This handout follows a nanobody, a single-domain antibody of 114 residues, as it is altered step by step against a reverse transcriptase-like protein from Chloroflexota. Structures and binding outcomes here are all computed, not measured, so read every effect as a prediction. Binder residues are numbered straight along the chain, not by an antibody scheme.

Target sequence: MSPEGRPIIRLLFDGGSRGNPGPGYGTYRVDFPEGNFFYDYLDFDRRMTSNEAEYQTLLTGLDTLLSLLQRTGKDPRDYKLEVLGDSALVLSQVSGAWKARNPRMRRLRDEVRERLSQFGEYELVQVPRSLSVRYLGH

Starting binder sequence: QVQLQESGGGLVQAGGSLRLSCAASGSIFSSDFLGWYRQAPGKQREFVAISISSIIISAGSVKGRFTISRDNAKNTVYLQMNSLEPEDTAVYYCNVGRITRDYWGQGTQVTVSA

The two are predicted to dock like this:
């Protein structure tokens, strides 16, 4: 049963690279308030740092979620999005607790912020890596 | 580049069933939306069923009656349509959706007679 406020969608992400930099990969999972969910494994097929892979995994999950909502006639403004991850850098740069001095990181941060702003509410939640491993299998 | 060919449409009595097929040429990724849409004369196109990864979503008007599925070996997407009603009469389109671009088939006519 949905709460009296906005129904909550949860997005958990974890990205990495084989080497730093190296080939990037990631996994994300989206859970809906009704209990159904989807996830995907990503192979970016290019060199990136592990922080870039974290950002890109989050962006891909956000874009896929937003596209699903649009295609099913749903408005992201009707939802609260909880974003969960174990990347202190990504979550802190997106929240503004840390500056993104690297132009590439700043661009990624701004893209993530733009997607988050489409939801009625959002919250960034840092979670232990053990939770990421349990739910995503990393 | 993806090309889509629908088949399986036709005339059917109310209460009957049809299975639409959509043969895809080119690569379909796990990140792609697979969809069926329909358009009745004088109306806007509406979504019927969409699949992404492990999730399937159907329009309320067809929930429980229509099921989207995929055969990876044949690179083919299906729409199983049961308990058909005259209101289901439309041209049905197959869709592969990506963030930057959608691919559409030519459509197949489904006509449900009373």
């Amino acid at each position: 049963m949905s709460p009296e406020g906005r129904p909550i969608i949860r997005l958990l992400f974890d990205g990495g690279s084989r080497g730093n930099p190296g080939p990037g990969y990631g996994t994300y999972r989206v859970d809906f308030p009704e209990g159904n969910f989807f996830y995907d494994y990503l192979d970016f097929d290019r060199r990136m740092t592990s922080n870039e892979a974290e950002y890109q995994t989050l962006l891909t999950g956000l874009d896929t979620l937003l596209s699903l909502l649009q295609r099913t006639g749903k408005d992201p403004r009707d939802y609260k999005l909880e974003v969960l991850g174990d990347s202190a850098l990504v979550l802190s740069q997106v929240s503004g607790a840390w500056k993104a001095r690297n132009p590439r990181m700043r661009r990624l941060r701004d893209e993530v912020r733009e997607r988050l702003s489409q939801f009625g509410e959002y919250e960034l939640v840092q979670v232990p890596r053990s939770l990421s491993v349990r739910y995503l299998g990393h | 580049q993806v090309q889509l060919q629908e088949s399986g449409g036709g005339l059917v009595q109310a209460g009957g069933s049809l299975r639409l097929s959509c043969a895809a040429s080119g690569s379909i990724f796990s990140s792609d939306f697979l969809g069926w849409y329909r358009q009745a004369p004088g109306k806007q196109r509406e979504f019927v069923a969409i699949s992404i990864s492990s999730i399937i979503i159907s329009a309320g008007s067809v929930k429980g009656r229509f099921t989207i599925s995929r055969d990876n070996a044949k690179n083919t997407v299906y729409l199983q349509m049961n308990s058909l009603e005259p209101e289901d009469t439309a041209v049905y389109y197959c869709n592969v959706g990506r963030i930057t671009r959608d691919y559409w088939g030519q459509g197949t006519q489904v006509t449900v007679s009373a």

The starting design sits over a helix of the target (Thr64, Ser67, Leu68, Arg71, Thr72) and neighboring strands (Phe32 and Phe37 to Tyr39). From CDR1, the binder's Phe33 lies against the helix. In CDR2, Ile50, Ile52 and Ile57 cover helix residues, Ile55 meets target Phe32 and Phe38, and the side chains of Ser53 and Ser54 hydrogen-bond to the backbone of target Tyr39 and Phe37. From CDR3, Asp102 forms a salt bridge with target Arg71 and Ile99 rests on Asp63. Framework residue Phe47 touches Thr72. This design is the first parent sequence; a variant replaces it only if it is predicted to bind better.

## Variant 1: positions 33, 50 and 95

Problem: Evaluate the effect of Phe33→Gln/Ile50→Tyr/Asn95→Trp, one mutation in each CDR, on the affinity of the binder for the target.

Solution: Predicted affinity decreases, by a large margin, and the parent sequence stays. In the parent, Phe33 covers target Thr64, Ser67, Leu68 and Arg71, Ile50 lies on Arg71, and Asn95 only comes near Arg71. The model finds no dependable placement for the replacements. Losing the aromatic ring at 33 may hurt, but the mutations come together and none can be singled out.

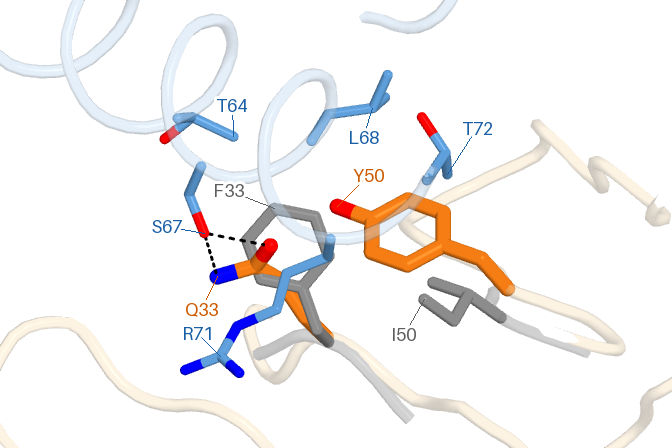
Phe33→Gln and Ile50→Tyr near target Thr64, Ser67, Leu68, Arg71 and Thr72, with the old side chains gray, the new ones orange and the target blue. Here and below, any dashes link polar atoms that lie close in one sampled model; the text goes by what most predictions agree on, which may be fewer bonds.

## Variant 2: position 55

Problem: Give a verdict on Ile55→Leu, a single mutation in CDR2: tighter, looser, or same binding?

Solution: Tighter, with a large predicted gain, so this variant becomes the parent sequence. Ile55 touches target Phe32 and Phe38; Leu55 touches Asn36, Phe37 and Phe38. Nearby, Ile50 gains contact with Leu68 and Ile52 with Phe38, while Ser54 loses its hydrogen bond to the backbone of Phe37. The added apolar contact probably outweighs that lost bond.

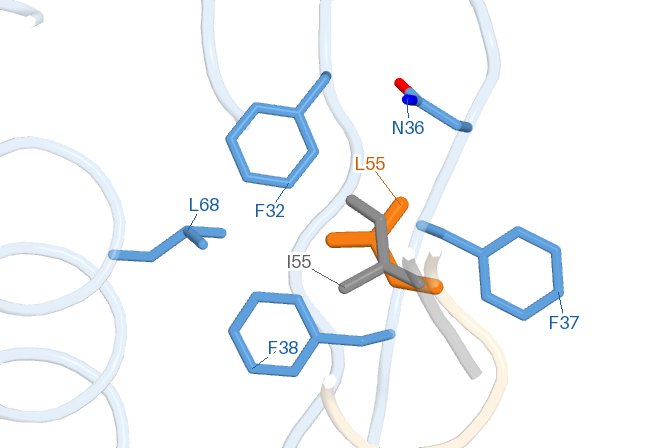
Ile55→Leu beside target Phe32, Asn36, Phe37, Phe38 and Leu68.

## Variant 3: positions 55, 57 and 102

Problem: What happens to binding of the target when the binder carries Leu55→Met/Ile57→Tyr/Asp102→Arg, two mutations in CDR2 and one in CDR3?

Solution: Binding probably deteriorates, and the predicted loss is large; the parent sequence is kept. Before the change, Leu55 covers Asn36, Phe37 and Phe38, Ile57 covers Leu68 and Thr72, and Asp102 pairs with Arg71. None of the new side chains settles reliably in the model. Arg102 brings a positive charge where a negative one faced Arg71, which plausibly contributes, though the variant does not isolate it.

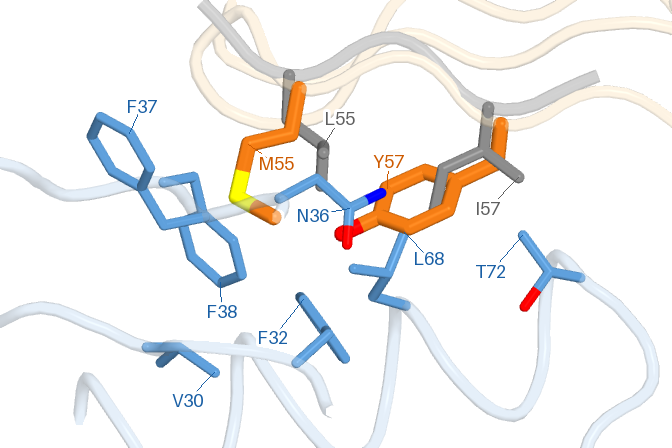
Leu55→Met and Ile57→Tyr laid onto the parent's pose, near target Asn36, Phe37, Phe38, Leu68 and Thr72.

## Variant 4: positions 30, 33 and 55

Problem: Does the Ser30→Asn/Phe33→Arg/Leu55→Gly variant, changed in CDR1 and CDR2, bind the target less well than the parent sequence?

Solution: Yes, less well, with a large predicted drop, and the parent sequence carries on. It starts with Ser30 hydrogen-bonded to target Asp40, Phe33 against the helix, and Leu55 over Asn36, Phe37 and Phe38. The variant's own contacts cannot be read with confidence. Glycine has no side chain to cover those phenylalanines, a likely handicap, but the other mutations may matter as much.

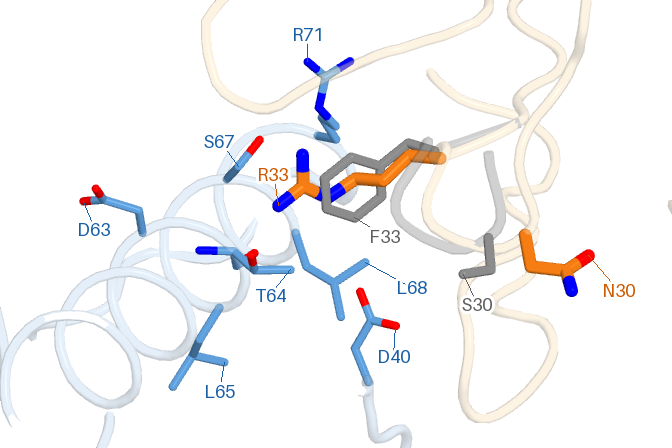
Ser30→Asn and Phe33→Arg laid onto the parent's pose, near target Asp40, Thr64, Ser67, Leu68 and Arg71.

## Variant 5: positions 31 and 53

Problem: Could Ser31→Lys/Ser53→Leu, in CDR1 and CDR2, give the binder a tighter hold on the target?

Solution: Yes, a tighter hold is predicted, a plain gain, and the variant becomes the parent sequence. Ser31 merely approaches Asp40; Lys31 forms a salt bridge with it and hydrogen-bonds to the backbone of Tyr41. Ser53 gives up its bond to the backbone of Tyr39, and Leu53 instead covers Phe38 and Asp40. Some contacts from Ile52, Leu55 and Ile57 disappear. Opposite charges at Lys31 and Asp40 probably help, but the two mutations share the credit.

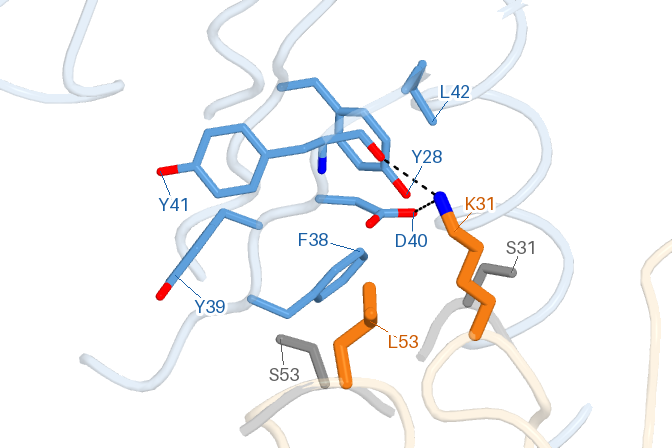
Ser31→Lys and Ser53→Leu near target Phe38, Tyr39, Asp40 and Tyr41.

## Variant 6: positions 33 and 97

Problem: Evaluate the effect of Phe33→Leu/Gly97→Asp, in CDR1 and CDR3, on the affinity of the binder for the target.

Solution: Affinity is predicted to decrease strongly, so the parent sequence does not change. Phe33 spans Thr64, Ser67, Leu68 and Arg71, while Gly97 sits near Arg71 without firm contact. The variant's pose is too uncertain to show what replaces them. Leucine is apolar but lacks the aromatic ring, which may be the problem. Asp97 offers Arg71 an opposite charge, so simple charge matching does not explain the result.

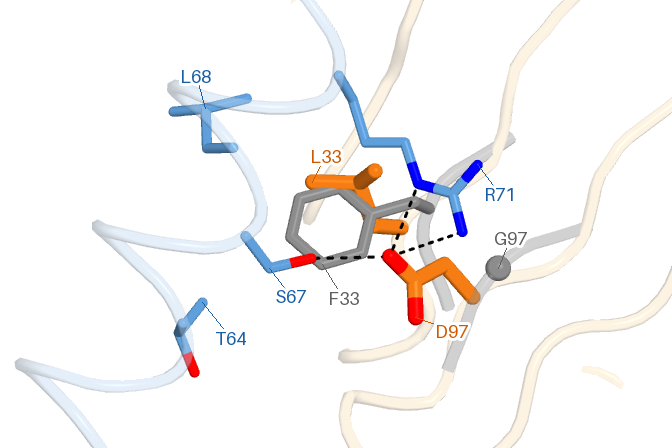
Phe33→Leu and Gly97→Asp near target Thr64, Ser67, Leu68 and Arg71.

## Variant 7: positions 33, 57 and 102

Problem: Give a verdict on Phe33→Leu/Ile57→Val/Asp102→Leu, one mutation in each CDR: tighter, looser, or same binding?

Solution: Looser, by a large predicted margin; the parent sequence remains. The parent has Phe33 on the helix, Ile57 on Leu68, and Asp102 in its salt bridge with Arg71. Again the model gives no trustworthy position for the new side chains. Leu102 carries no charge to pair with Arg71, a probable cost, but Leu33 and Val57 change at the same time.

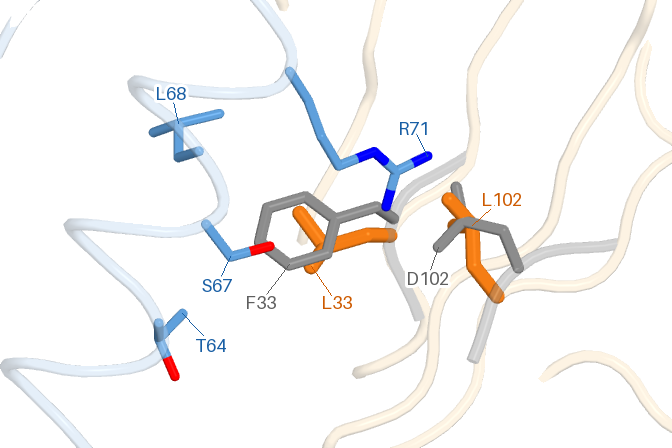
Phe33→Leu and Asp102→Leu near target Thr64, Ser67, Leu68 and Arg71.

## Variant 8: positions 55 and 95

Problem: What happens to binding of the target when the binder carries Leu55→Phe/Asn95→Arg, in CDR2 and CDR3?

Solution: Binding probably deteriorates, with a large predicted loss, and the parent sequence holds its place. Leu55 touches Asn36 and Phe38; Phe55 reaches more widely, to Phe32, Asn36, Phe37, Phe38 and Leu68. Yet Leu53 loses Phe38, Ile57 loses Leu68, and Ile99 loses Asp63. Asn95 hydrogen-bonds to Arg71, whereas Arg95 sets a like charge close to it. Repulsion there is a reasonable suspect, not a proven one.

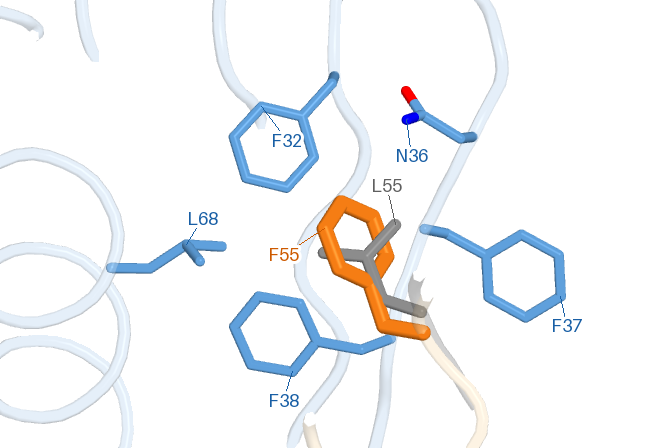
Leu55→Phe beside target Phe32, Asn36, Phe37, Phe38 and Leu68.

## Variant 9: positions 53 and 98

Problem: Does the Leu53→Ile/Arg98→Leu variant, changed in CDR2 and CDR3, bind the target less well than the parent sequence?

Solution: Yes, less well in the prediction, by a plain margin, so the parent sequence stays in use. The contacts do not say why. Both Leu53 and Ile53 cover Phe38 and Asp40, and residue 98 hydrogen-bonds to Arg71 through its own backbone whether it is arginine or leucine.

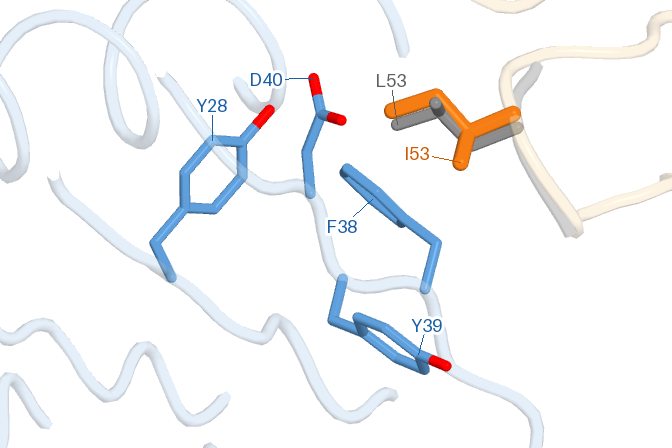
Leu53→Ile near target Tyr28, Phe38, Tyr39 and Asp40.

## Variant 10: positions 53, 54 and 55

Problem: Could Leu53→Phe/Ser54→Val/Leu55→Ile, neighbors in CDR2, give the binder a tighter hold on the target?

Solution: No, a looser hold is predicted, by a plain margin, and the parent sequence is retained. Phe53 still covers Phe38 and Asp40. Ile55 trades Phe38 for Phe32 while keeping Asn36. Ser54 hydrogen-bonds to the backbone of Phe37; Val54 has no steady contact, and its apolar side chain cannot make such a bond, which may contribute. Lys31 also loses its packing on Asp40 and its bond to the backbone of Tyr41, although Ile57 gains Thr72.

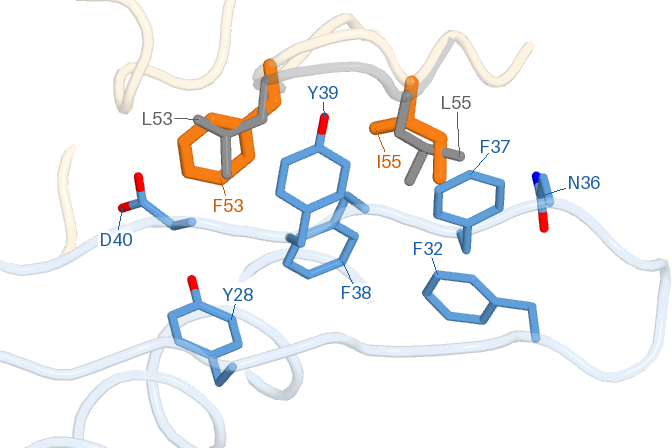
Leu53→Phe and Leu55→Ile near target Phe32, Asn36, Phe37, Phe38 and Asp40.

## Variant 11: positions 50 and 55

Problem: Evaluate the effect of Ile50→Gly/Leu55→Gln, both in CDR2, on the affinity of the binder for the target.

Solution: Predicted affinity decreases, and the drop is large; the parent sequence is not replaced. Ile50 covers Leu68 and Arg71, but Gly50 has no steady contact. Gln55 keeps Asn36, adds Phe37 and a hydrogen bond to its backbone, and loses Phe38. Lys31 and Phe33 also lose some contacts. Glycine's missing side chain probably leaves the helix less covered, though Gln55 may share the blame.

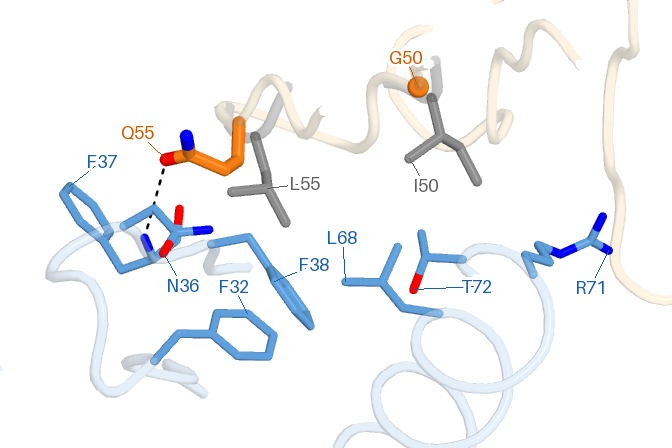
Ile50→Gly and Leu55→Gln near target Asn36, Phe37, Phe38, Leu68 and Arg71.

## Variant 12: position 101

Problem: Give a verdict on Arg101→Thr, a single mutation in CDR3: tighter, looser, or same binding?

Solution: Same, as far as the prediction can tell, and the parent sequence continues. Arg101 has no steady contact with the target, and Thr101 comes only marginally near Arg71. With so little interaction on either side of the change, the position probably matters little to binding.

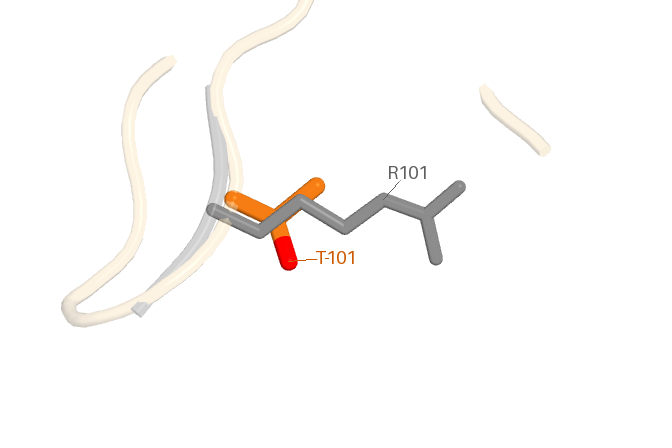
Arg101→Thr, with no target residue close enough to be drawn.

## Variant 13: positions 55 and 56

Problem: What happens to binding of the target when the binder carries Leu55→Ile/Ile56→Thr, adjacent mutations in CDR2?

Solution: Binding probably stays level, and the parent sequence is kept. Ile55 covers Phe32, Asn36, Phe37 and Phe38, where Leu55 covers Asn36 and Phe38. Residue 56 has no steady contact as isoleucine and only skims Asn36 as threonine. In CDR3, Arg98 loses its backbone hydrogen bond to Arg71 and Ile99 loses Asp63. Leucine and isoleucine match in size and polarity, which may be why they perform alike here.

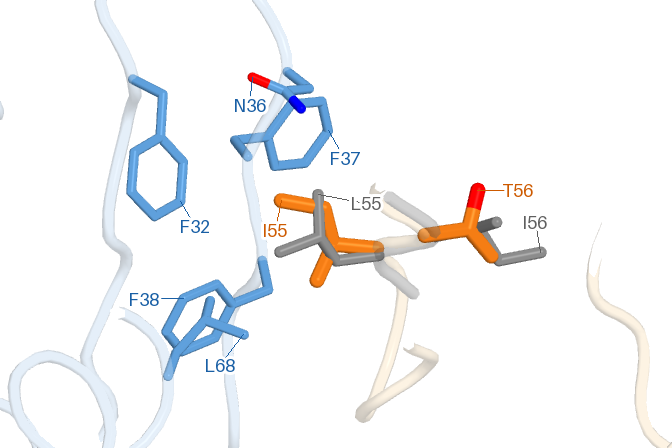
Leu55→Ile and Ile56→Thr near target Phe32, Asn36, Phe37, Phe38 and Leu68.

## Variant 14: positions 29, 57 and 99

Problem: Does the Phe29→Leu/Ile57→Met/Ile99→Pro variant, with one mutation in each CDR, bind the target less well than the parent sequence?

Solution: No, it is predicted to bind better, by a plain margin, and it becomes the parent sequence. Residue 29 has no steady contact before or after. Met57 stays on Leu68, as Ile57 does, while Pro99 gives up Asp63. Elsewhere, Ile50 gains Thr72 and Leu55 gains Leu68, but Phe33 loses Thr64 and Arg98 loses its backbone bond to Arg71. The extra apolar contact with the helix may help; which mutation deserves the credit is unresolved.

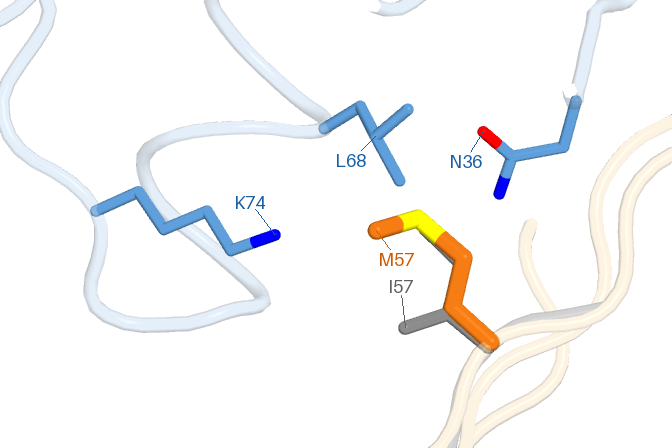
Ile57→Met near target Asn36, Leu68 and Lys74.

## Variant 15: positions 53, 57 and 99

Problem: Could Leu53→Asn/Met57→Asn/Pro99→Val, in CDR2 and CDR3, give the binder a tighter hold on the target?

Solution: No, a much looser hold is predicted, and the parent sequence stands. Asn53 hydrogen-bonds to the backbone of Tyr39 but gives up Phe38 and Asp40. Met57 rests on Leu68; Asn57 only grazes Asn36 and Lys74. Residue 99 lacks steady contact either way. Polar asparagine is probably a poor substitute for apolar side chains here, though the separate contributions are unknown.

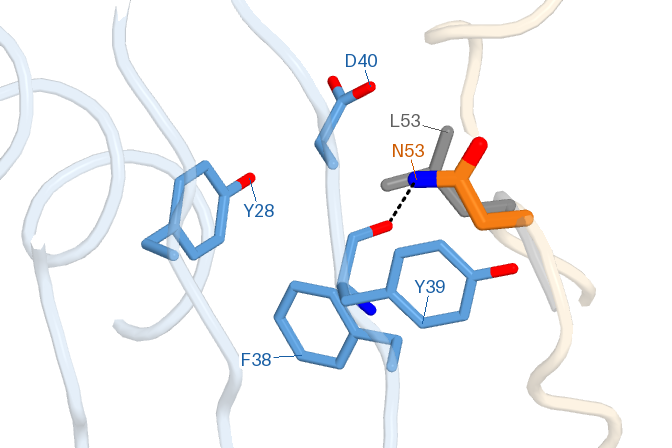
Leu53→Asn near target Tyr28, Phe38, Tyr39 and Asp40.

## Variant 16: positions 33 and 102

Problem: Evaluate the effect of Phe33→Gly/Asp102→Asn, in CDR1 and CDR3, on the affinity of the binder for the target.

Solution: Affinity is predicted to decrease by a large margin, leaving the parent sequence as it was. Phe33 covers Ser67, Leu68 and Arg71; Gly33 keeps only a hydrogen bond from its backbone to Arg71. Asp102 forms a salt bridge with Arg71, while Asn102 just comes near it. Ile50 also loses Thr72. Neutral asparagine cannot replace the charge pairing, a likely part of the loss alongside the missing ring.

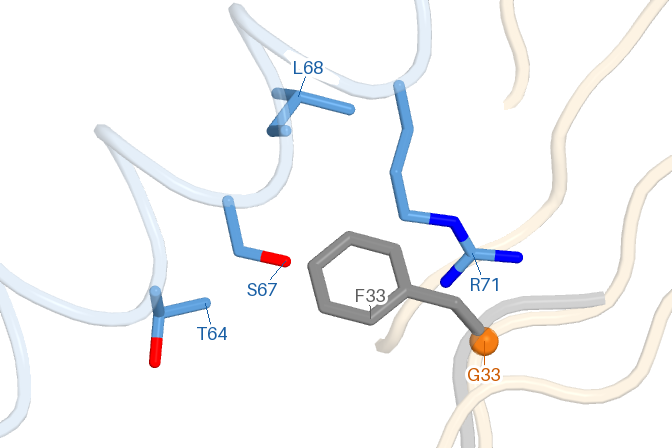
Phe33→Gly near target Thr64, Ser67, Leu68 and Arg71.

## The final design

The best design overall is the parent sequence left after the last variant. It carries Phe29→Leu, Ser31→Lys, Ser53→Leu, Ile55→Leu, Ile57→Met and Ile99→Pro, and its predicted binding is far better than the start's.

Final binder sequence: QVQLQESGGGLVQAGGSLRLSCAASGSILSKDFLGWYRQAPGKQREFVAISILSLIMSAGSVKGRFTISRDNAKNTVYLQMNSLEPEDTAVYYCNVGRPTRDYWGQGTQVTVSA

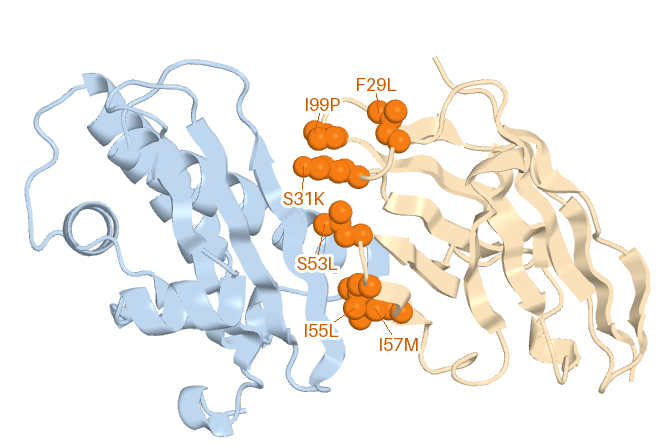
The whole final complex, target pale blue and binder pale orange, with the side chains that differ from the start as orange spheres.

## What this target wants from a binder

The predictions favor an apolar CDR2 over target Phe37, Phe38 and Leu68. Position 55 has the clearest evidence: leucine beats isoleucine on its own in the starting background, though the two look equivalent later, when Ile56→Thr comes along. Glycine, glutamine, methionine and phenylalanine there all appear in losing combinations. Leucine suits position 53, methionine or isoleucine position 57, and isoleucine position 50; polar or missing side chains at these places accompany losses.

Around the helix, keep Phe33 and Asp102. Every variant that changes either is predicted to be far worse, although always with other mutations present. An aromatic ring at 33 and a negative charge facing Arg71 are the safest reading. Keep Asn95 too, and avoid adding positive charge beside Arg71. At the other edge, Lys31 is a promising partner for Asp40, but it is tested only together with Leu53.

Position 101 seems free to vary. More contact is not a reliable guide by itself: Phe55 touches more of the target in a variant predicted to bind far less well.